A nanobody on the strand face of a Brassica leucine-rich repeat protein

The most distinctive residue of this site is a tryptophan, a broad aromatic surface on the face that the target's repeats build from parallel strands. The target is a leucine-rich repeat N-terminal domain protein from Brassica, and the sequence used may be one domain of it. Every structure and every binding outcome described here was computed by a model, and none was measured in the laboratory.

The target chain reads: MSYNDFERGVPPEISNCSNLEYLFIIKYNLIGNIPSSLGMLKKVRRINPSDNLLSGNIPDELGNCNSLETFTSGQNQLQGKIPPALGKLKKIQWLELFVNKLSSEILISVWQIQSLTLIIVYNNTLTGEQPVEVTELKHLERLMMFDNRFHGEIPMGLGVNRSLVAVDLIVNSFTGEIRLNLSHGQS

The binder is a nanobody, and the working design at the outset was: QVQLQESGGGLVQAGGSLRLSCAASGNVFEINIMGWYRQAPGKERELVASINLGGRTKYADSVKGRFTISRDNAKNTVYLQMNSLKPEDTAVYYCAASRFAAFDLVLRYRSLWDYWGQGTQVTVSS

Co-folded model of the target and the binder:
Amino acid sequence: MSYNDFERGVPPEISNCSNLEYLFIIKYNLIGNIPSSLGMLKKVRRINPSDNLLSGNIPDELGNCNSLETFTSGQNQLQGKIPPALGKLKKIQWLELFVNKLSSEILISVWQIQSLTLIIVYNNTLTGEQPVEVTELKHLERLMMFDNRFHGEIPMGLGVNRSLVAVDLIVNSFTGEIRLNLSHGQS
Amino acid sequence: QVQLQESGGGLVQAGGSLRLSCAASGNVFEINIMGWYRQAPGKERELVASINLGGRTKYADSVKGRFTISRDNAKNTVYLQMNSLKPEDTAVYYCAASRFAAFDLVLRYRSLWDYWGQGTQVTVSS
Repeated sequence: MSYNDFERGVPPEISNCSNLEYLFIIKYNLIGNIPSSLGMLKKVRRINPSDNLLSGNIPDELGNCNSLETFTSGQNQLQGKIPPALGKLKKIQWLELFVNKLSSEILISVWQIQSLTLIIVYNNTLTGEQPVEVTELKHLERLMMFDNRFHGEIPMGLGVNRSLVAVDLIVNSFTGEIRLNLSHGQS
Repeated sequence: QVQLQESGGGLVQAGGSLRLSCAASGNVFEINIMGWYRQAPGKERELVASINLGGRTKYADSVKGRFTISRDNAKNTVYLQMNSLKPEDTAVYYCAASRFAAFDLVLRYRSLWDYWGQGTQVTVSS
């Protein structure tokens, strides 16, 4: 066996670093799955394995990262659905999963995460409708969902959300698409 | 939060070179993308060059082949090597940084650049 037989993945043993707060592994040509053992990282605040060749599903166990504030895994080959178990994350503010192969609906438990300020999921194959609960995300500032397969009507209350400064829903199957202007909050 | 400090500006003859530096300090683990904007008198601020944590770069067409952006992640510093300078390159150059990882999105929307330096003047005489 040569070195070429080793998997160049995220090592599951990184979960042994129990005090880890930041996991940044960007553009290392990593392959394979995001390991479910990352759910053991109770102090991790930011996870970013973007710009790799990571594949497979996002593991449900990430919902156990109780301190997680940002999950960024853009420009990978992740597939499957955004796990509804992420709804357990009480501190998560940023969900950035752009340019992957994610599919299915974003389930209601994700739409109900009150701490979210930013959802960036463009360039996937996500489907489904936007539930009215999206209008109840009082801290949501940016919602970037373009280049997907979302459908249905955009909830009427989305335009009255005062925290929202950017929405992009283009290149989907929405009926009656609504363009929202960037709003300026008070400084 | 994050502070950005530019250096290396000045006066140079056409055809000459300058190297700009921008050091980030503070909560630097927030930074994903860094770049340089410039603003000539009477013109709008424009993106010149950008680089993400992994070293992926993008340049404005007007500087491609003459300018090179690079990044030292250990020092949290970004550099702009400016060669074959033209009088049209005269501007205030601003270092900027974004917390967002979405490179193509950040390049499209100036509002996604969270932190800005004070600017450094570059003047190219003919």

Residues are numbered sequentially along each chain, so nanobody positions may differ from antibody numbering schemes. The tryptophan is W94 of the target. Around it lie Y22, F24 and I26 toward one end of the site, and I120, Y122, R142, M144 and F146 toward the other. In the starting model, the binder's third loop covered the middle and far end: R99 and F100 packed against W94, A101 made a backbone hydrogen bond to E96, L105 sat among I120, Y122, M144 and F146, and L112 lay against R142. The first two loops held the near end, with F29 on Y22 and F24, N52 hydrogen-bonded to D51, L53 on I26, and R56 hydrogen-bonded to Q75.

The first mutant carried L112Y, near the end of the third loop. It was predicted to outperform the working design as a binder of the target, and it took over that role. Leucine had packed on the target's R142, and tyrosine packed there too. An aromatic ring can lie favorably against an arginine, which may be the reason. Elsewhere, R56 gained a salt bridge with D51 and a contact with K27, while F29 lost F24.

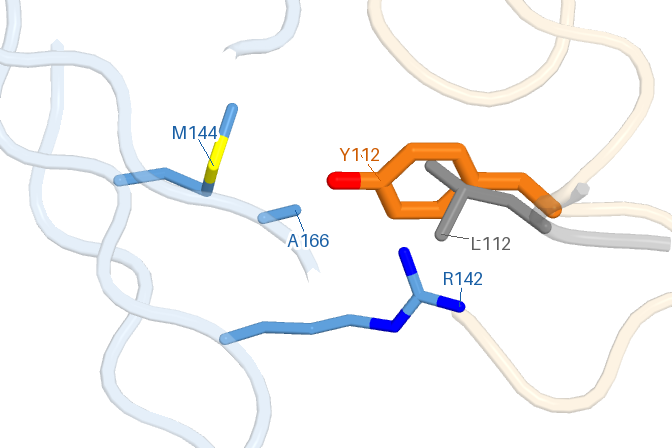
Close-up of L112Y, with the old side chain in gray, the new one in orange, and the target's R142, M144 and A166 in blue. Throughout, dashed lines are the polar contacts of just the one model drawn; a bond that most other predictions lack is treated as absent in the text.

The next mutant combined N32V in the first loop with L105Y in the third. As a result of the two changes, predicted affinity toward the target was lost, and by a large margin. N32 had made only slight contact with I26 and N48, whereas L105 was surrounded by I120, Y122, M144 and F146. Neither new side chain could be placed with confidence. Tyrosine is larger and more polar than leucine and may not suit that greasy spot, but the pair cannot be separated here. The working design stood.

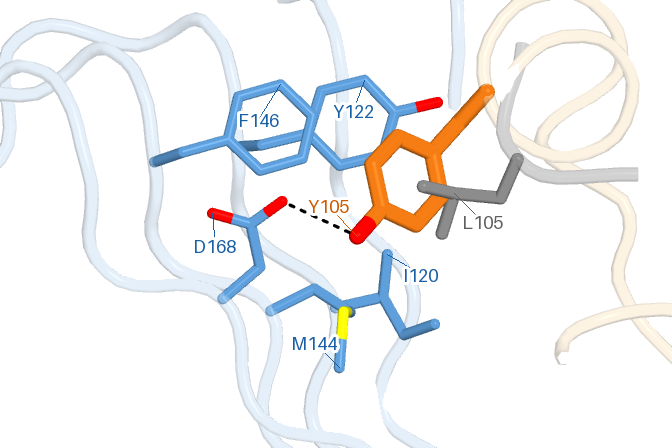
Close-up of L105Y, with the target's I120, Y122, M144, F146 and D168.

Y109S and Y112L were then made together, both in the third loop. For this binder, the pair was predicted to hinder binding, so neither was kept. Y109 had packed on the target's G185, and serine held no lasting contact there. L112 still reached R142, and R56 regained its hydrogen bond to Q75. The likeliest cost is the loss of aromatic surface, though its division between the two positions is unknown.

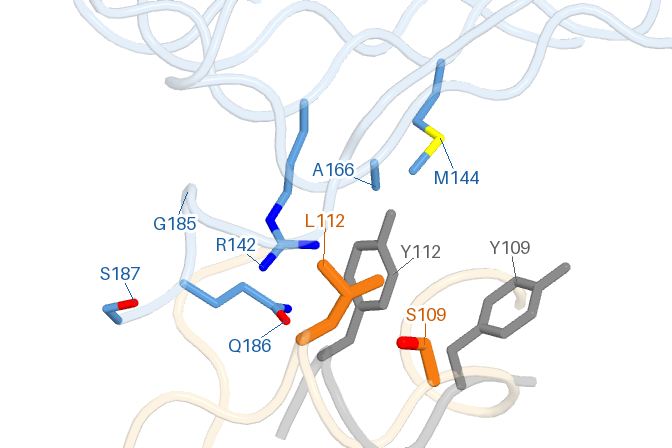
Close-up of Y112L and Y109S, with the target's R142, M144, A166, G185, Q186 and S187.

A single change, S111F, came next, right beside Y112. The working design was predicted to be much the better binder of the target, and it was retained. S111 had only grazed R142, and the phenylalanine had no reliable placement. A small side chain was replaced by a bulky one, so crowding is a plausible cause.

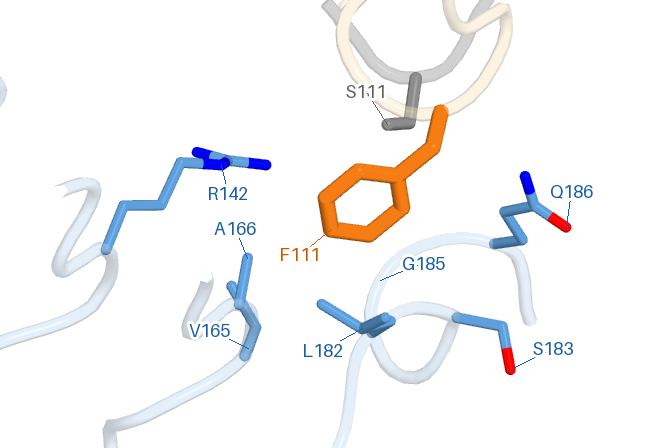
Close-up of S111F, with the target's R142, V165, A166, L182, S183, G185 and Q186.

L105F tested position 105 alone. As a result of this change, predicted affinity was lost, again heavily, and leucine stayed. The leucine's neighbors, I120, Y122, M144 and F146, are all hydrophobic or aromatic, yet phenylalanine was not placed confidently among them. Since it is as greasy as leucine, its size or shape is the more likely problem.

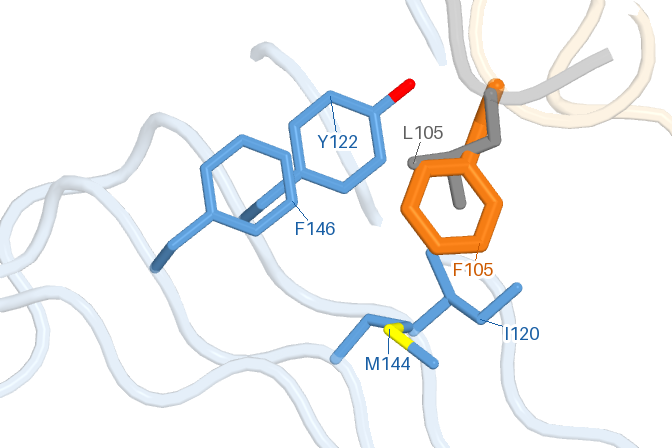
Close-up of L105F, with the target's I120, Y122, M144 and F146.

The following mutant paired L53I in the second loop with R108N in the third. For this binder, the two changes together were predicted to hinder binding, and the working design was unchanged. Isoleucine still packed on I26, as leucine had. R108 had lightly touched F146 and S187, and asparagine kept no stable contact. The whole pose also shifted and F29 lost Y22, so the contacts do not show which change was responsible.

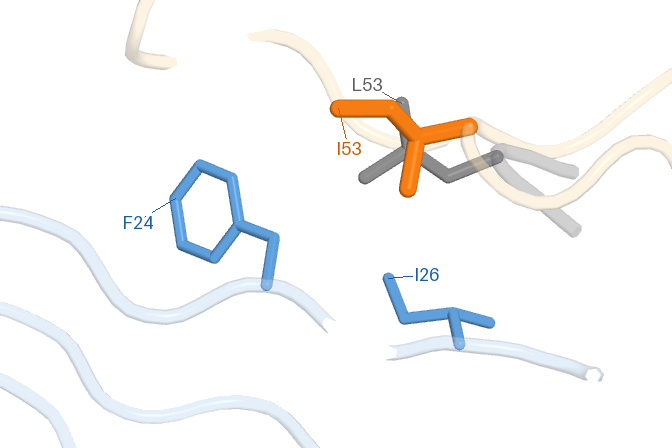
Close-up of L53I, with the target's F24 and I26.

N32Y and R99Y placed two tyrosines on the binder, in the first and third loops. The working design was predicted to be far the better binder of the target and was kept. N32 had only skimmed I26 and N48, while R99 had packed on W94. Neither tyrosine settled into a trustworthy position. Both are bulky aromatic replacements, but the contacts do not reveal which one did the damage.

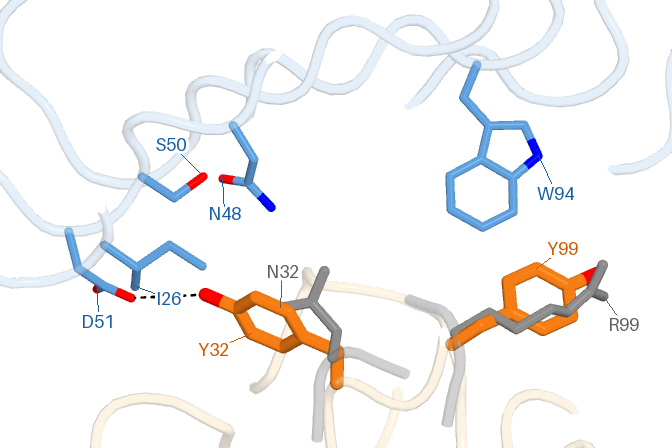
Close-up of N32Y and R99Y, with the target's I26, N48, S50, D51 and W94.

R99E and Y109G were tried together in the third loop. As a result, predicted affinity was lost, and the pair was dropped. Glutamate still lay against W94, but glycine, having no side chain, gave up the contact with G185. F29 also lost Y22, and R56 lost K27. The model added a hydrogen bond from N32 to N48 and a salt bridge from R108 to D168, and these evidently did not make up the difference.

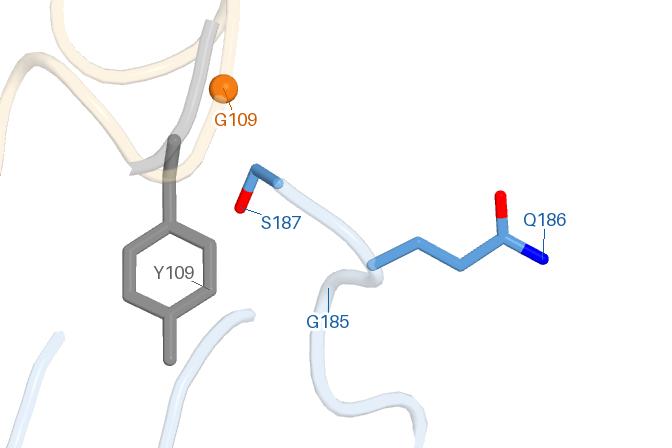
Close-up of Y109G, with the target's G185, Q186 and S187.

R56L in the second loop was joined with Y112E in the third. For this binder, the combination was predicted to hinder binding and was not adopted. E112 stayed on R142 and formed a salt bridge with it. Leucine at 56, however, lost the salt bridge with D51 and the packing on K27. An uncharged side chain cannot replace that ionic contact, which may be why the new one at 112 was not enough.

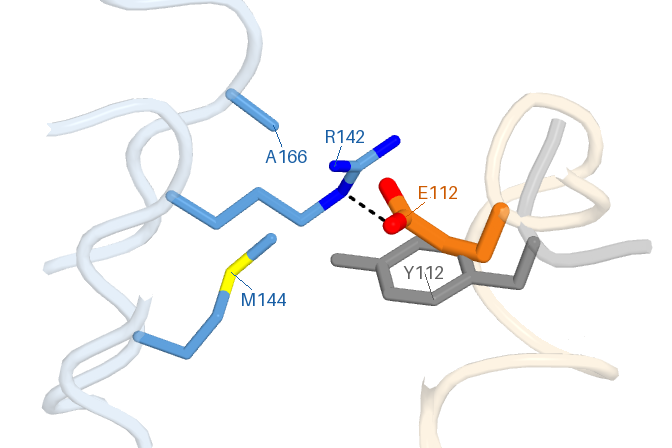
Close-up of Y112E, with the target's R142, M144 and A166.

A102S was a small change in the middle of the third loop. The working design was predicted to be matched as a binder of the target, and alanine stayed for the time being. Both residues packed on F98 and Y122, and serine added a hydrogen bond to Y122. That gain may have been offset by the cost of burying a polar group.

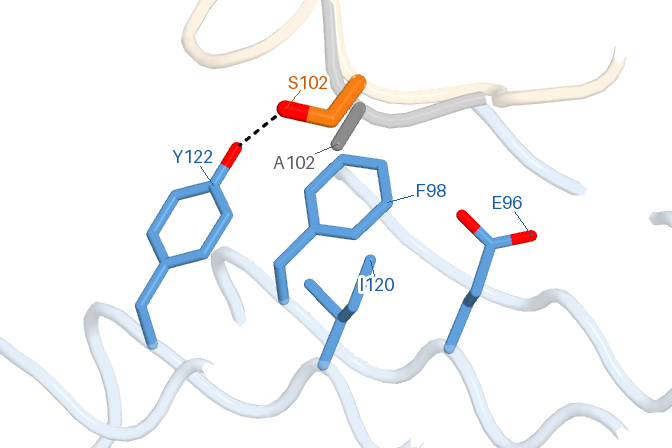
Close-up of A102S, with the target's E96, F98, I120 and Y122.

F29V in the first loop and Y112W in the third were made together. As a result, affinity toward the target was predicted to be gained, and the mutant became the working design. Valine packed on both Y22 and F24, where phenylalanine had kept only Y22. Tryptophan held R142 and extended to I120 and M144. Its larger aromatic surface probably contributed, although valine may share the credit.

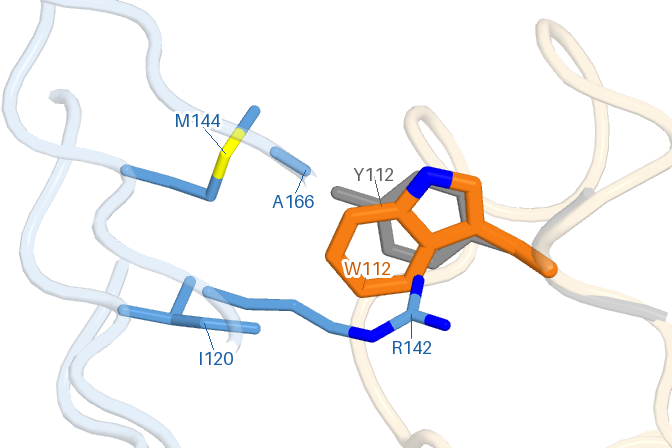
Close-up of Y112W, with the target's I120, R142, M144 and A166.

V29I was next combined with A102S, now in the new background. For this binder, the pair was predicted to help binding, and both changes were carried forward. Isoleucine kept valine's contacts with Y22 and F24. Serine kept F98 and Y122 and again added its hydrogen bond to Y122, but lost alanine's contact with I120. Isoleucine's extra bulk may help, yet the pair does not show which change mattered.

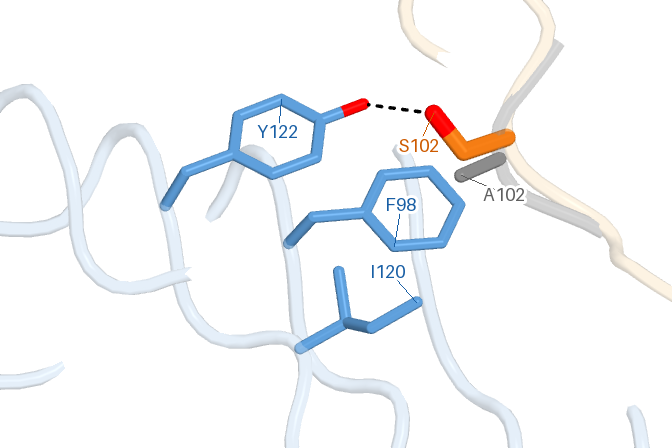
Close-up of A102S, with the target's F98, I120 and Y122.

G54Y put a large side chain on the second loop. The working design was predicted to be the better binder of the target, and glycine remained. G54 had hardly met I26 and K27. Tyrosine packed on I25, I26, Y28 and S50 and hydrogen-bonded to N48, while the backbone at 54 bonded to Y28. In exchange, L53 lost I26 and R56 lost K27. The bulk may have disturbed its neighbors, a reminder that more contacts need not mean a better prediction.

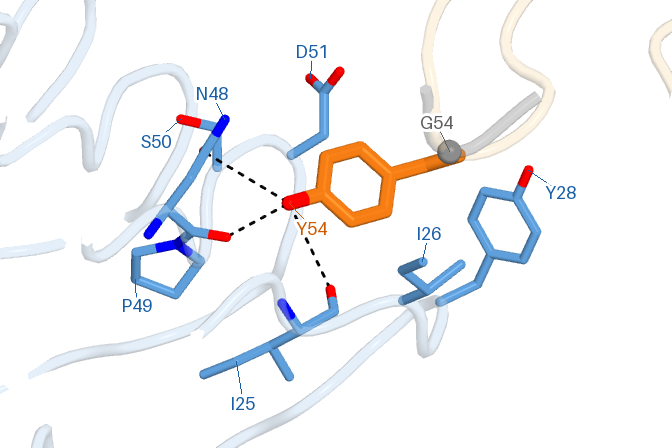
Close-up of G54Y, with the target's I25, I26, Y28, N48, P49, S50 and D51.

I29F and R99N were changed together. As a result, predicted affinity toward the target was lost, and neither was kept. Isoleucine had packed on Y22 and F24, whereas phenylalanine gave up both and left only a backbone hydrogen bond to R46. N99 still packed on W94 and no longer placed a positive charge near R142. The lost hydrophobic contact at 29 is the plainest explanation, though the change at 99 may also have counted.

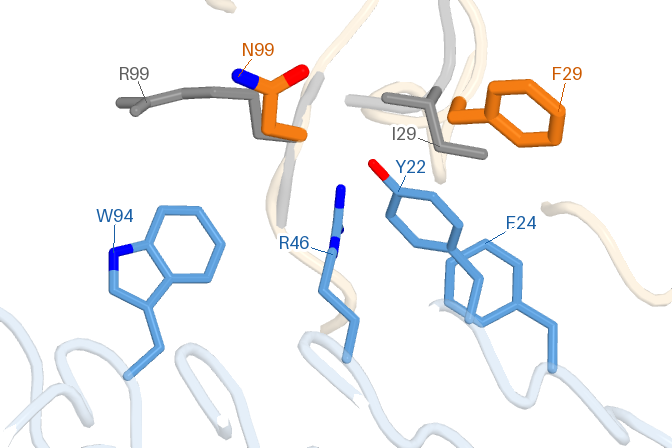
Close-up of I29F and R99N, with the target's Y22, F24, R46 and W94.

F100Y and D104Y were both in the third loop. For this binder, the pair was predicted to be binding-neutral, so the working design was left alone. Y100 kept W94, L118 and R142 and added a hydrogen bond to R142. D104 had packed on and hydrogen-bonded to Y122, while Y104 packed on F146 instead. The gains and losses may simply have cancelled.

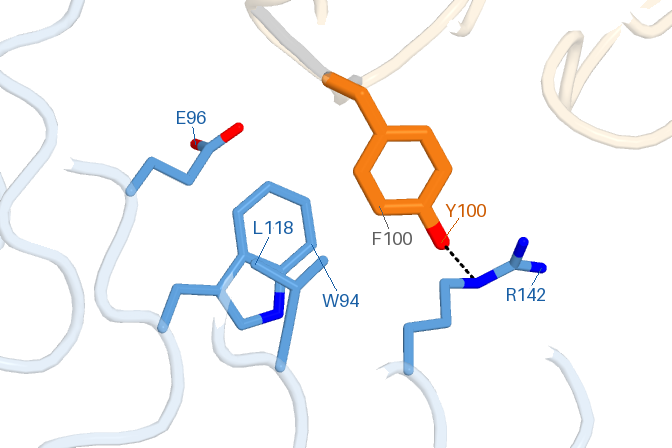
Close-up of F100Y, with the target's W94, E96, L118 and R142.

L105D returned to position 105 with a charged side chain. The working design was predicted to be the better binder of the target, and leucine stayed. Of its four partners, aspartate kept only M144, and D104 lost its hydrogen bond to Y122. A negative charge is poorly suited to such hydrophobic surroundings.

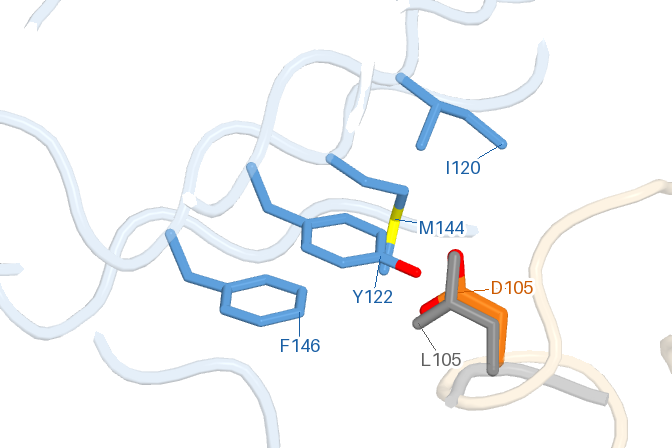
Close-up of L105D, with the target's I120, Y122, M144 and F146.

The working design left standing is the overall best, and it differs from the start by F29I, A102S and L112W. It is predicted to be a far better binder than the starting design, with a confidently modelled interface: QVQLQESGGGLVQAGGSLRLSCAASGNVIEINIMGWYRQAPGKERELVASINLGGRTKYADSVKGRFTISRDNAKNTVYLQMNSLKPEDTAVYYCAASRFASFDLVLRYRSWWDYWGQGTQVTVSS

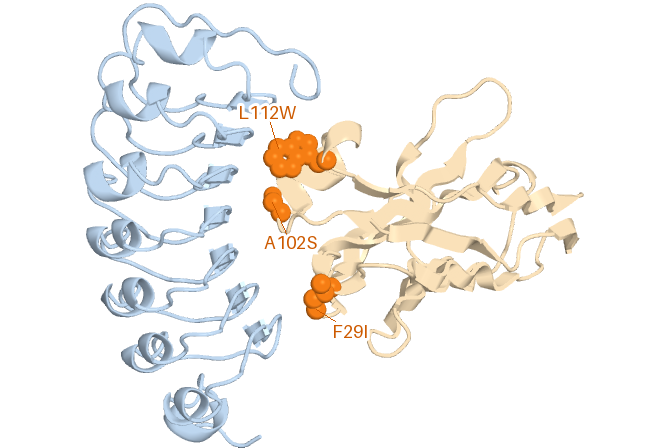
The whole final complex, with the target in pale blue, the binder in pale orange, and the side chains that differ from the start as orange spheres.

What this target wants, as far as the predictions go, is a well-fitted hydrophobic third loop with polar anchors around it. Position 105 needs leucine: phenylalanine and aspartate each did worse alone, and tyrosine did worse alongside another change. Position 112 favors a broad aromatic. Tyrosine beat leucine on its own, and tryptophan came in with a further gain, though with a partner change. F100 suits the surface of W94, L118 and R142, and tyrosine there may be tolerated.

At 29, a branched aliphatic that packs on Y22 and F24 seems preferable to phenylalanine, although every test there was paired. Serine at 102 looks harmless and possibly useful. Arginine at 56, which reaches D51 and K27, and arginine at 99, on W94, are best left alone, since the mutants that replaced them all did worse, always with a second change present. The same caution covers Y109 and its contact with G185.

The predictions advise against bulk at 111 and 54, where small residues sit close to the target. They also advise against judging a change by its new contacts alone: several mutants gained hydrogen bonds or salt bridges and were still predicted to bind less well.